Scientist: The target is a bacterial ribonuclease HI family protein: MSPNKTIKVHTDGASRGNPGDAAIGIAVYDEYGNTIATYNEYIGKQTNNYSEYSALVKSLELLHNVEINYDKIEFYSDSELMVNQLTGKYIIRNERLRDLSLKFKEEIRILGKPFEIFHVSREDNKDADKLANEALNEVLKPKK

The starting nanobody, numbered sequentially along its chain, is: EVQLVESGGGLVQAGGSLRLSCVASGIALGDDSMAWYRQPPGNERDWVATIWLLITFYADSVKGRFTVSRDNAKNTLYLQMNSLEPEDTATYYCWDDDYYIWGQGTLVTVSS

Here is the predicted structure of the unmutated complex.
């Protein structure tokens, strides 16, 4: 009998300015800590908080296409604000962030898996942070 | 017209239990993200618990003592409060995050 399988999803939004050039980073691990998937993307000029939410929402799009079996999702973010807003501790008053939170709620409902959301230190989120910064560096580096 | 109405508050001794109800009218609660907040006398409104789909979140101060649940057939959100402490004294409010509305509140007083 296999145990309940948990996947661990780390997300990070990075920006150079608030608003500024921004990117997202996502790292997905199996229950043993092996990397299942990584993703990063430049997302244009965005606020810090928008970038954090964008990373989370994009992670769900990636999970819709993942063919591994899992029973539970654990999300990890170094954004204390986002985690507190999504758990209901803080009410979301910003319209753009509320739109992203509603998209997250719809996508997670479609996945139909139990989940938890955890706030972690930046040091404990370094793979996602590195992925986001690599996407920024690629776009911002001169190449001509 | 959309309304949330809380009930079930009252005076209870420390260690006791109460069950709060929040009845919705004008909307179906369905899968809405719903929460309980509380406002202690002279203090700000603090988050207590959230239910969304089948997933629940709790403030650290109430974990293991409070349970949020929902009965869609009765269009009602519940908060079961056990092992009540004097610091749980507050007006308790129901919140629907999808419709962005508050209830009127129900007072809970926990005596020592």
């Amino acid at each position: 009998m296999s145990p309940n399988k948990t996947i661990k999803v780390h997300t990070d939004g990075a920006s150079r300015g608030n608003p500024g050039d921004a990117a997202i980073g996502i790292a997905v691990y199996d229950e043993y800590g092996n990397t299942i998937a990584t993703y990063n993307e430049y997302i244009g000029k965005q606020t810090n908080n928008y970038s954090e939410y964008s990373a989370l929402v994009k992670s769900l799009e990636l999970l819709h296409n993942v063919e591994i079996n899992y029973d539970k999702i654990e999300f990890y973010s170094d954004s204390e604000l986002m985690v507190n807003q999504l758990t209901g501790k803080y009410i979301i008053r910003n319209e753009r962030l509320r739109d992203l939170s509603l998209k997250f709620k719809e996508e997670i409902r479609i996945l139909g898996k139990p989940f938890e959301i955890f706030h972690v230190s930046r040091e404990d989120n370094k793979d996602a942070d590195k992925l986001a910064n690599e996407a920024l560096n690629e776009v911002l580096k001169p190449k001509k | 017209e959309v309304q949330l109405v809380e009930s079930g508050g009252g005076l209870v001794q420390a260690g006791g239990s109460l069950r709060l109800s929040c009845v919705a009218s004008g909307i179906a609660l369905g899968d809405d993200s719903m929460a309980w907040y509380r406002q202690p006398p002279g203090n700000e409104r603090d988050w207590v618990a959230t239910i969304w789909l089948l997933i629940t979140f709790y403030a650290d101060s109430v974990k293991g003592r409070f349970t949020v649940s929902r009965d869609n057939a009765k269009n009602t959100l519940y908060l079961q409060m056990n092992s009540l402490e004097p610091e749980d004294t507050a007006t308790y409010y129901c919140w629907d995050d999808d419709y962005y509305i508050w209830g009127q509140g129900t007072l809970v007083t926990v005596s020592s």

All structures and effects here come from computational predictions, not measurements.

What happens when the binder's Trp52 changes to Gln?

Colleague: The design ranks far worse, with no reliable binding pose. Trp52, in CDR2, rests against the target's Phe104, Lys105, Ile108 and Phe115. A smaller, polar side chain probably cannot cover that largely hydrophobic patch.

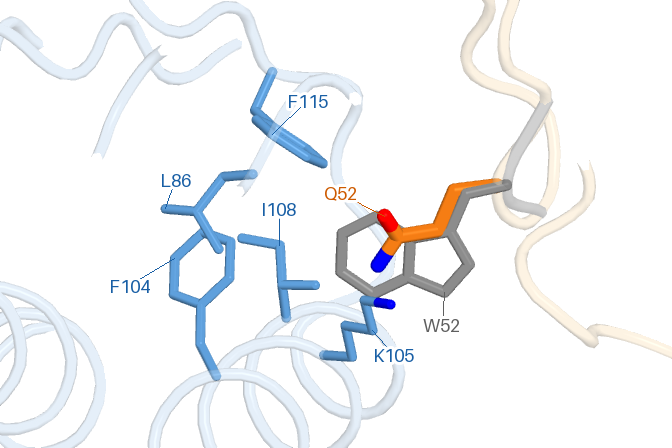
Trp52 to Gln, overlaid on the earlier pose near Phe104, Lys105, Ile108 and Phe115, with the old side chain gray, the new one orange and target residues blue. Here and below, any dashes link polar atoms that lie close in one sampled model; the text counts only contacts that most of the models share.

Scientist: What about Trp95 to Val with Tyr100 to Met?

Colleague: That is predicted to destabilize the complex greatly, leaving the pose uncertain. Both CDR3 aromatics touch the target's Ile91, and Tyr100 also meets its Arg98 and hydrogen-bonds to its Ile92 backbone. Losing either ring could be responsible.

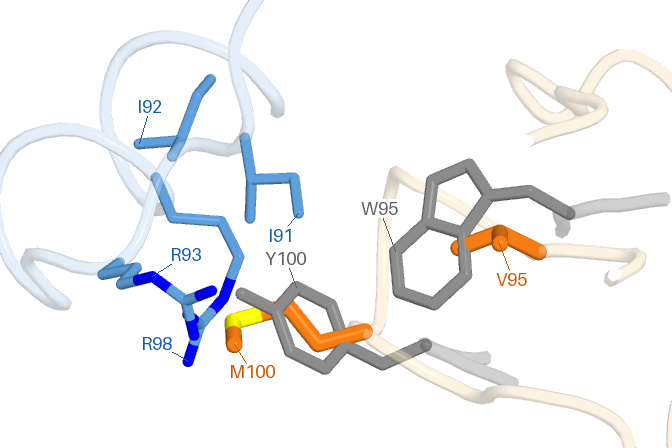
Trp95 to Val and Tyr100 to Met, near the target's Ile91, Ile92 and Arg98.

Scientist: And Trp52 to Asp with Ile55 to Ala?

Colleague: It ranks far below the starting design and finds no convincing pose. Both original CDR2 residues contact the target's Phe115. A charge in that hydrophobic patch looks costly, though the two changes cannot be separated here.

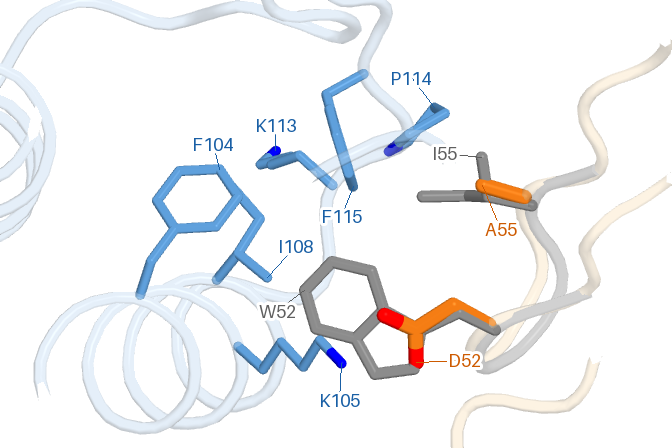
Trp52 to Asp and Ile55 to Ala, overlaid on the earlier pose near the target's Ile108 and Phe115.

Scientist: How does Thr50 to Ala fare?

Colleague: It is predicted to be strongly deleterious, and the binder's placement becomes uncertain. Thr50, in CDR2, sits against the target's Thr87 and hydrogen-bonds to its backbone. Alanine lacks the hydroxyl that presumably anchors this spot.

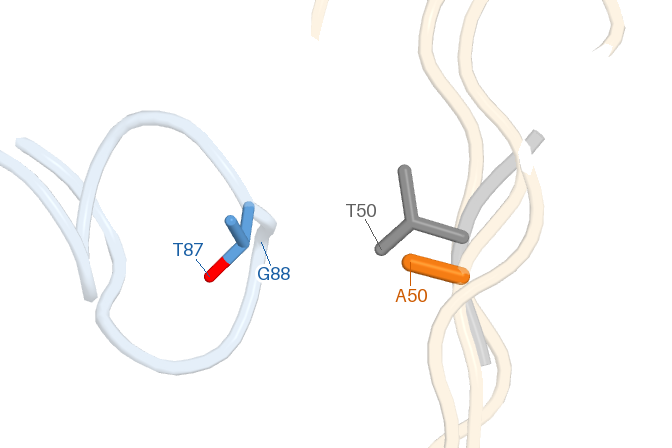
Thr50 to Ala, beside the target's Thr87 and Gly88.

Scientist: Suppose we change Leu53 to Ile and Phe57 to Leu?

Colleague: Affinity is expected to fall sharply, with no dependable pose. In CDR2, Leu53 leans on the target's Arg109 and Phe57 on its Thr87. Both replacements stay hydrophobic, so shape probably matters at one or both sites.

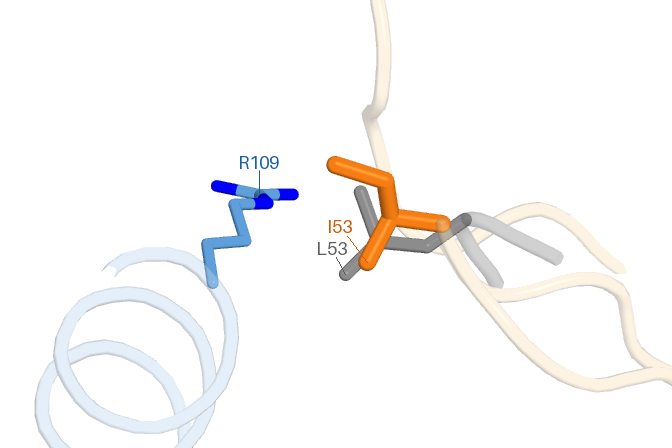
Leu53 to Ile, beside the target's Arg109.

Scientist: What of Thr50 to Met with Phe57 to Val?

Colleague: This ranks far worse too, without a settled pose. It removes a hydroxyl and a ring that both meet the target's Thr87, and either loss might suffice.

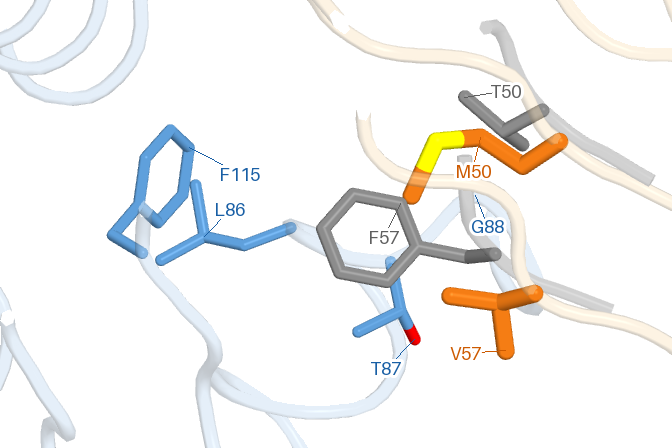
Thr50 to Met and Phe57 to Val, near the target's Thr87 and Phe115.

Scientist: And Thr50 to Ile alone?

Colleague: The change is predicted to destabilize the complex severely, and no clear pose emerges. Isoleucine keeps threonine's branching, but its side chain cannot hydrogen-bond to the target's Thr87, which again points to the hydroxyl.

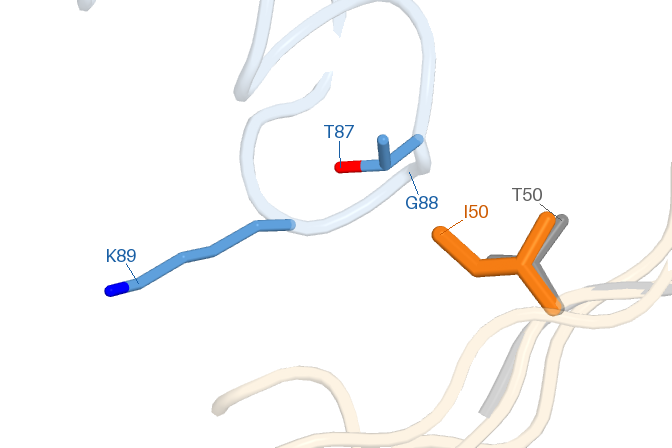
Thr50 to Ile, overlaid on the earlier pose beside the target's Thr87, Gly88 and Lys89.

Scientist: What about Ser33 to Leu with Tyr100 to Arg?

Colleague: That ranks better and replaces the starting design as the incumbent. In CDR1, Ser33 only grazes the target's Lys105, whereas leucine lies against it. Arg100 gives up tyrosine's contacts with the target's Ile91 and Ile92 but forms a salt bridge with Glu95. It still touches the target's Arg98, despite their like charges. Either change could supply the gain.

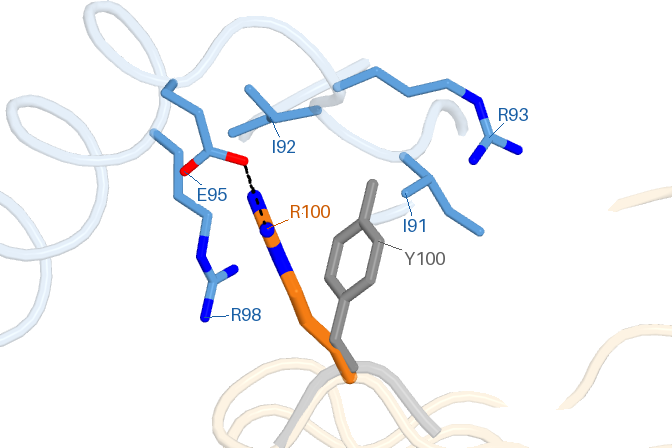
Tyr100 to Arg, near the target's Ile91, Glu95 and Arg98.

Scientist: How does Thr50 to Ile do in this background?

Colleague: It ranks far below the incumbent, again without a trustworthy pose. The new contacts apparently cannot make up for the hydrogen bond to the target's Thr87.

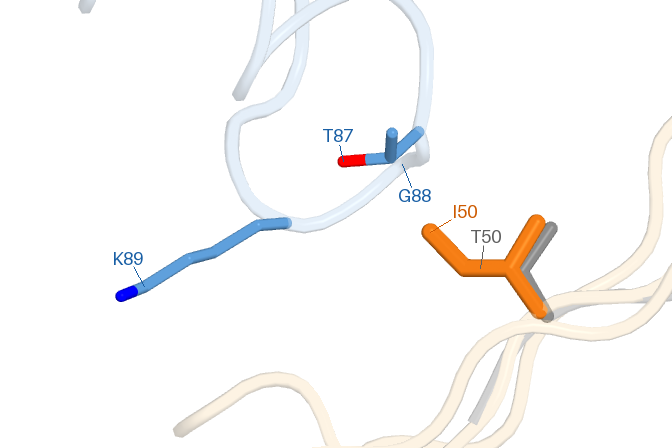
Thr50 to Ile, overlaid on the incumbent's pose near the target's Thr87 and Gly88.

Scientist: And Asp97 to Gln?

Colleague: It is expected to reduce affinity greatly, leaving the pose in doubt. Asp97, in CDR3, forms salt bridges with the target's Arg98 and Lys105, plus a backbone hydrogen bond to Arg98. Neutral glutamine cannot form salt bridges, so the charge likely matters.

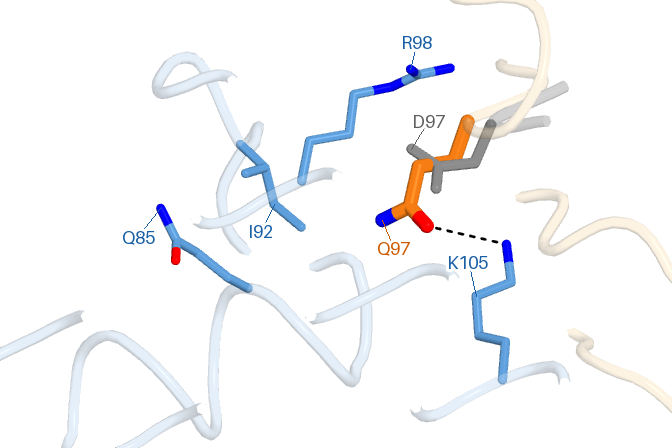
Asp97 to Gln, near the target's Arg98 and Lys105.

Scientist: What does Phe57 to Trp do?

Colleague: It is predicted to stabilize the complex and is carried forward. The larger ring keeps the contact with the target's Thr87, while the binder's framework Tyr37 gains a hydrogen bond to the target's Lys89 backbone. The binder may sit more snugly, though the contacts at 57 alone don't explain the gain.

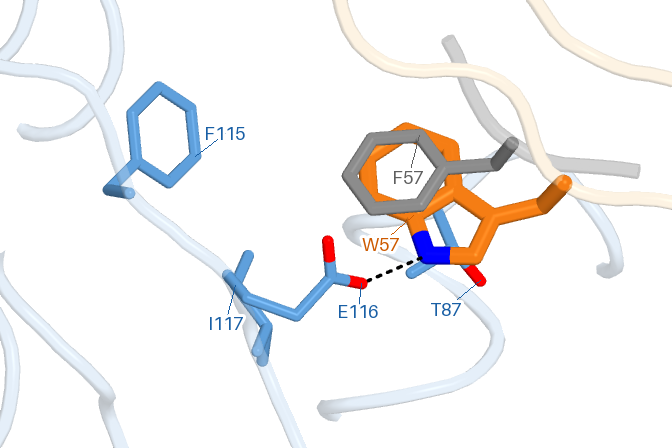
Phe57 to Trp, near the target's Thr87, Phe115 and Ile117.

Scientist: And Trp52 to Phe?

Colleague: This ranks better and becomes the incumbent. Phenylalanine keeps the target's Lys105 and Phe115 but loses Phe104 and Ile108. The binder's Trp57 now reaches Phe115, while its Leu53 lets go of it. Perhaps the smaller ring preserves aromatic packing while making room for Trp57.

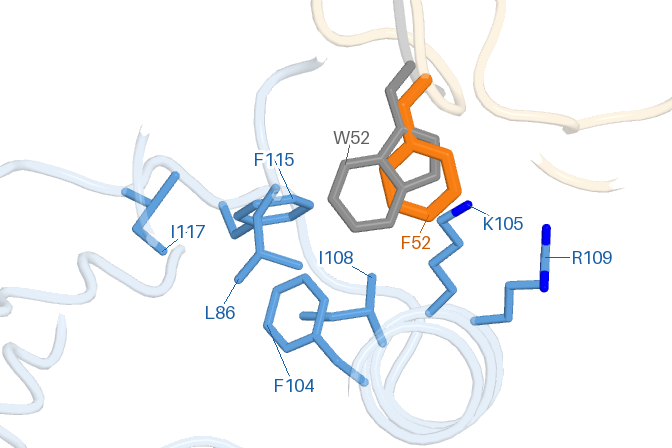
Trp52 to Phe, near the target's Phe104, Lys105, Ile108 and Phe115.

Scientist: What about Leu33 to Val with Phe52 to Leu?

Colleague: The pair is predicted to be highly deleterious, with no credible pose. Both original residues press on the target's Lys105, and Phe52 also on Phe115. Shorter reach at 33 or the missing ring at 52 could leave a gap.

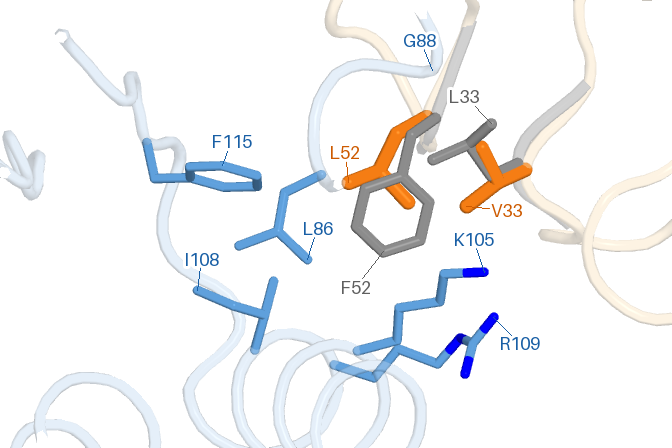
Leu33 to Val and Phe52 to Leu, overlaid on the earlier pose near the target's Lys105 and Phe115.

Scientist: How about Thr50 to His?

Colleague: It ranks far worse, and the pose is unresolved. Histidine can hydrogen-bond, but its bulky ring probably cannot reproduce threonine's geometry against the target's Thr87. Polarity alone seems insufficient.

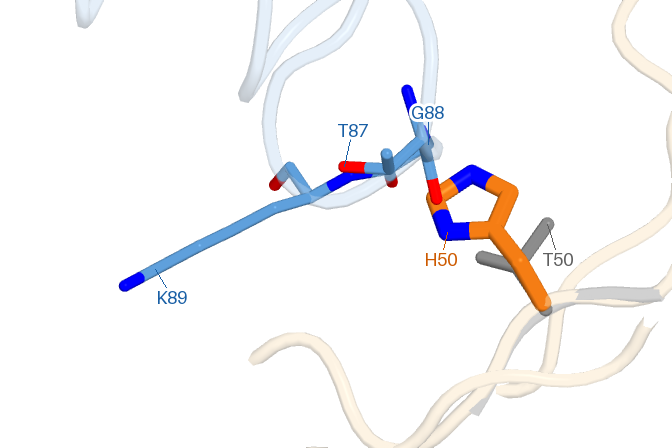
Thr50 to His, overlaid on the earlier pose beside the target's Thr87, Gly88 and Lys89.

Scientist: And Ile55 to Ala with Asp98 to Gly?

Colleague: Together they are expected to enhance affinity, and both are kept. Ala55 still touches the target's Phe115. In CDR3, Gly98 retains the backbone hydrogen bond to the target's Arg98 but loses aspartate's salt bridges to Lys105 and Arg109. Meanwhile, the binder's Leu53 gains contacts with Ile108 and Arg109, and its Asp97 regains a salt bridge with Arg98. Smaller side chains may let the loops settle, though neither change can be credited alone.

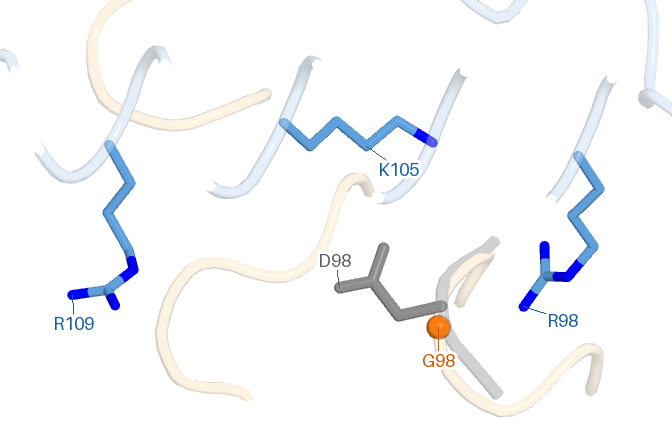
Asp98 to Gly, near the target's Arg98, Lys105 and Arg109.

Scientist: What happens with Leu29 to Ile and Leu53 to Trp?

Colleague: The design ranks better and takes over as incumbent. Position 29, in CDR1, makes no lasting target contact either way. Trp53 keeps leucine's contacts with the target's Ile108 and Arg109 and extends to Gly112, Lys113 and Phe115. The binder's Asp31 gains a salt bridge with Arg109, Phe52 also reaches that arginine, and Leu54 meets the target's Pro114. The broad ring is a plausible cause, but it is not tested alone.

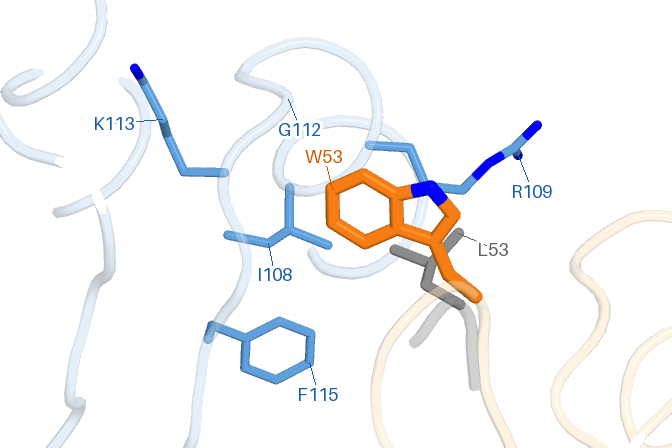
Leu53 to Trp, near the target's Ile108, Arg109, Gly112, Lys113 and Phe115.

Scientist: And Asp31 to Glu with Leu33 to Tyr?

Colleague: That is predicted to destabilize the complex considerably. Glu31 still touches the target's Arg109 but loses the salt bridge. Tyr33 keeps the Lys105 contact, meets the target's Leu86 and hydrogen-bonds to the Leu86 and Gly88 backbones. The lost charge pairing or tyrosine's bulk may outweigh those additions.

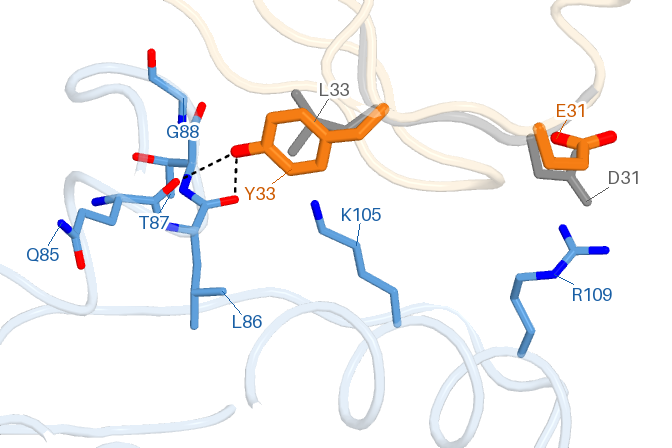
Asp31 to Glu and Leu33 to Tyr, near the target's Leu86, Gly88, Lys105 and Arg109.

Scientist: What about Leu54 to Glu with Ala55 to Thr?

Colleague: It ranks worse, so the incumbent stays. Glu54 loses leucine's contact with the target's Pro114, and Thr55 trades packing on Phe115 for a hydrogen bond to its backbone. The binder's Phe52 loses Arg109, and its Trp53 loses Ile108 and Phe115. One new hydrogen bond apparently does not repay so much packing.

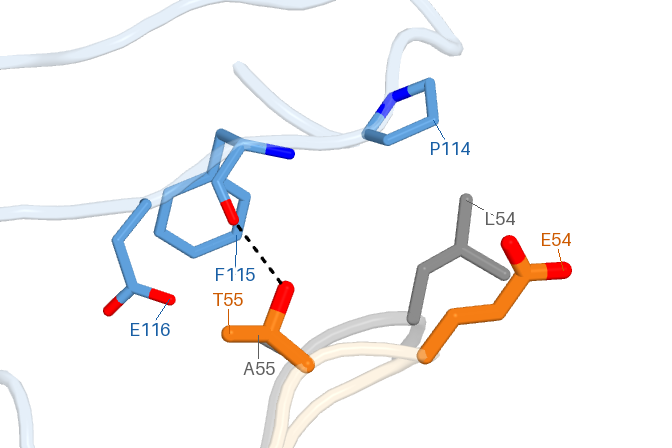
Leu54 to Glu and Ala55 to Thr, near the target's Pro114 and Phe115.

Scientist: Which design is best overall?

Colleague: The incumbent, which ranks far above the start and has a confidently predicted interface. It carries Leu29 to Ile, Ser33 to Leu, Trp52 to Phe, Leu53 to Trp, Ile55 to Ala, Phe57 to Trp, Asp98 to Gly and Tyr100 to Arg.

Its sequence is: EVQLVESGGGLVQAGGSLRLSCVASGIAIGDDLMAWYRQPPGNERDWVATIFWLATWYADSVKGRFTVSRDNAKNTLYLQMNSLEPEDTATYYCWDDGYRIWGQGTLVTVSS

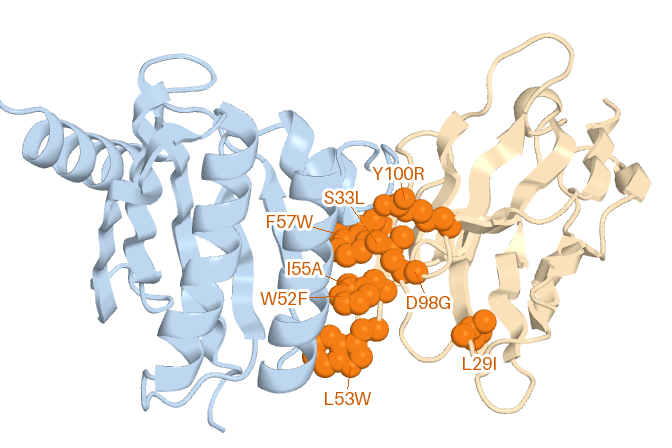
The final complex, with the target pale blue, the binder pale orange and side chains that differ from the start as orange spheres.

Scientist: What does this target want from a binder?

Colleague: The predictions favor an aromatic CDR2, with Phe52, Trp53 and Trp57 covering the target's surface around Ile108 and Phe115, flanked by nonpolar Leu54 and Ala55. They favor Thr50 for its hydrogen bond to the target's Thr87, and Asp97 for pairing with the target's Arg98 and Lys105.

With less certainty about each one's share, the binder's Asp31 pairs with Arg109, its Arg100 with Glu95, and its Leu33 rests on Lys105. Its Tyr37, Trp47, Trp95 and Trp102 hold the target's loop from Gly88 to Ile91.

The predictions argue against replacing Thr50, neutralizing Asp97 or putting polar residues at 52. Paired changes also caution against losing the rings at 52, 57 or 95, enlarging 31 and 33, or making 54 and 55 polar.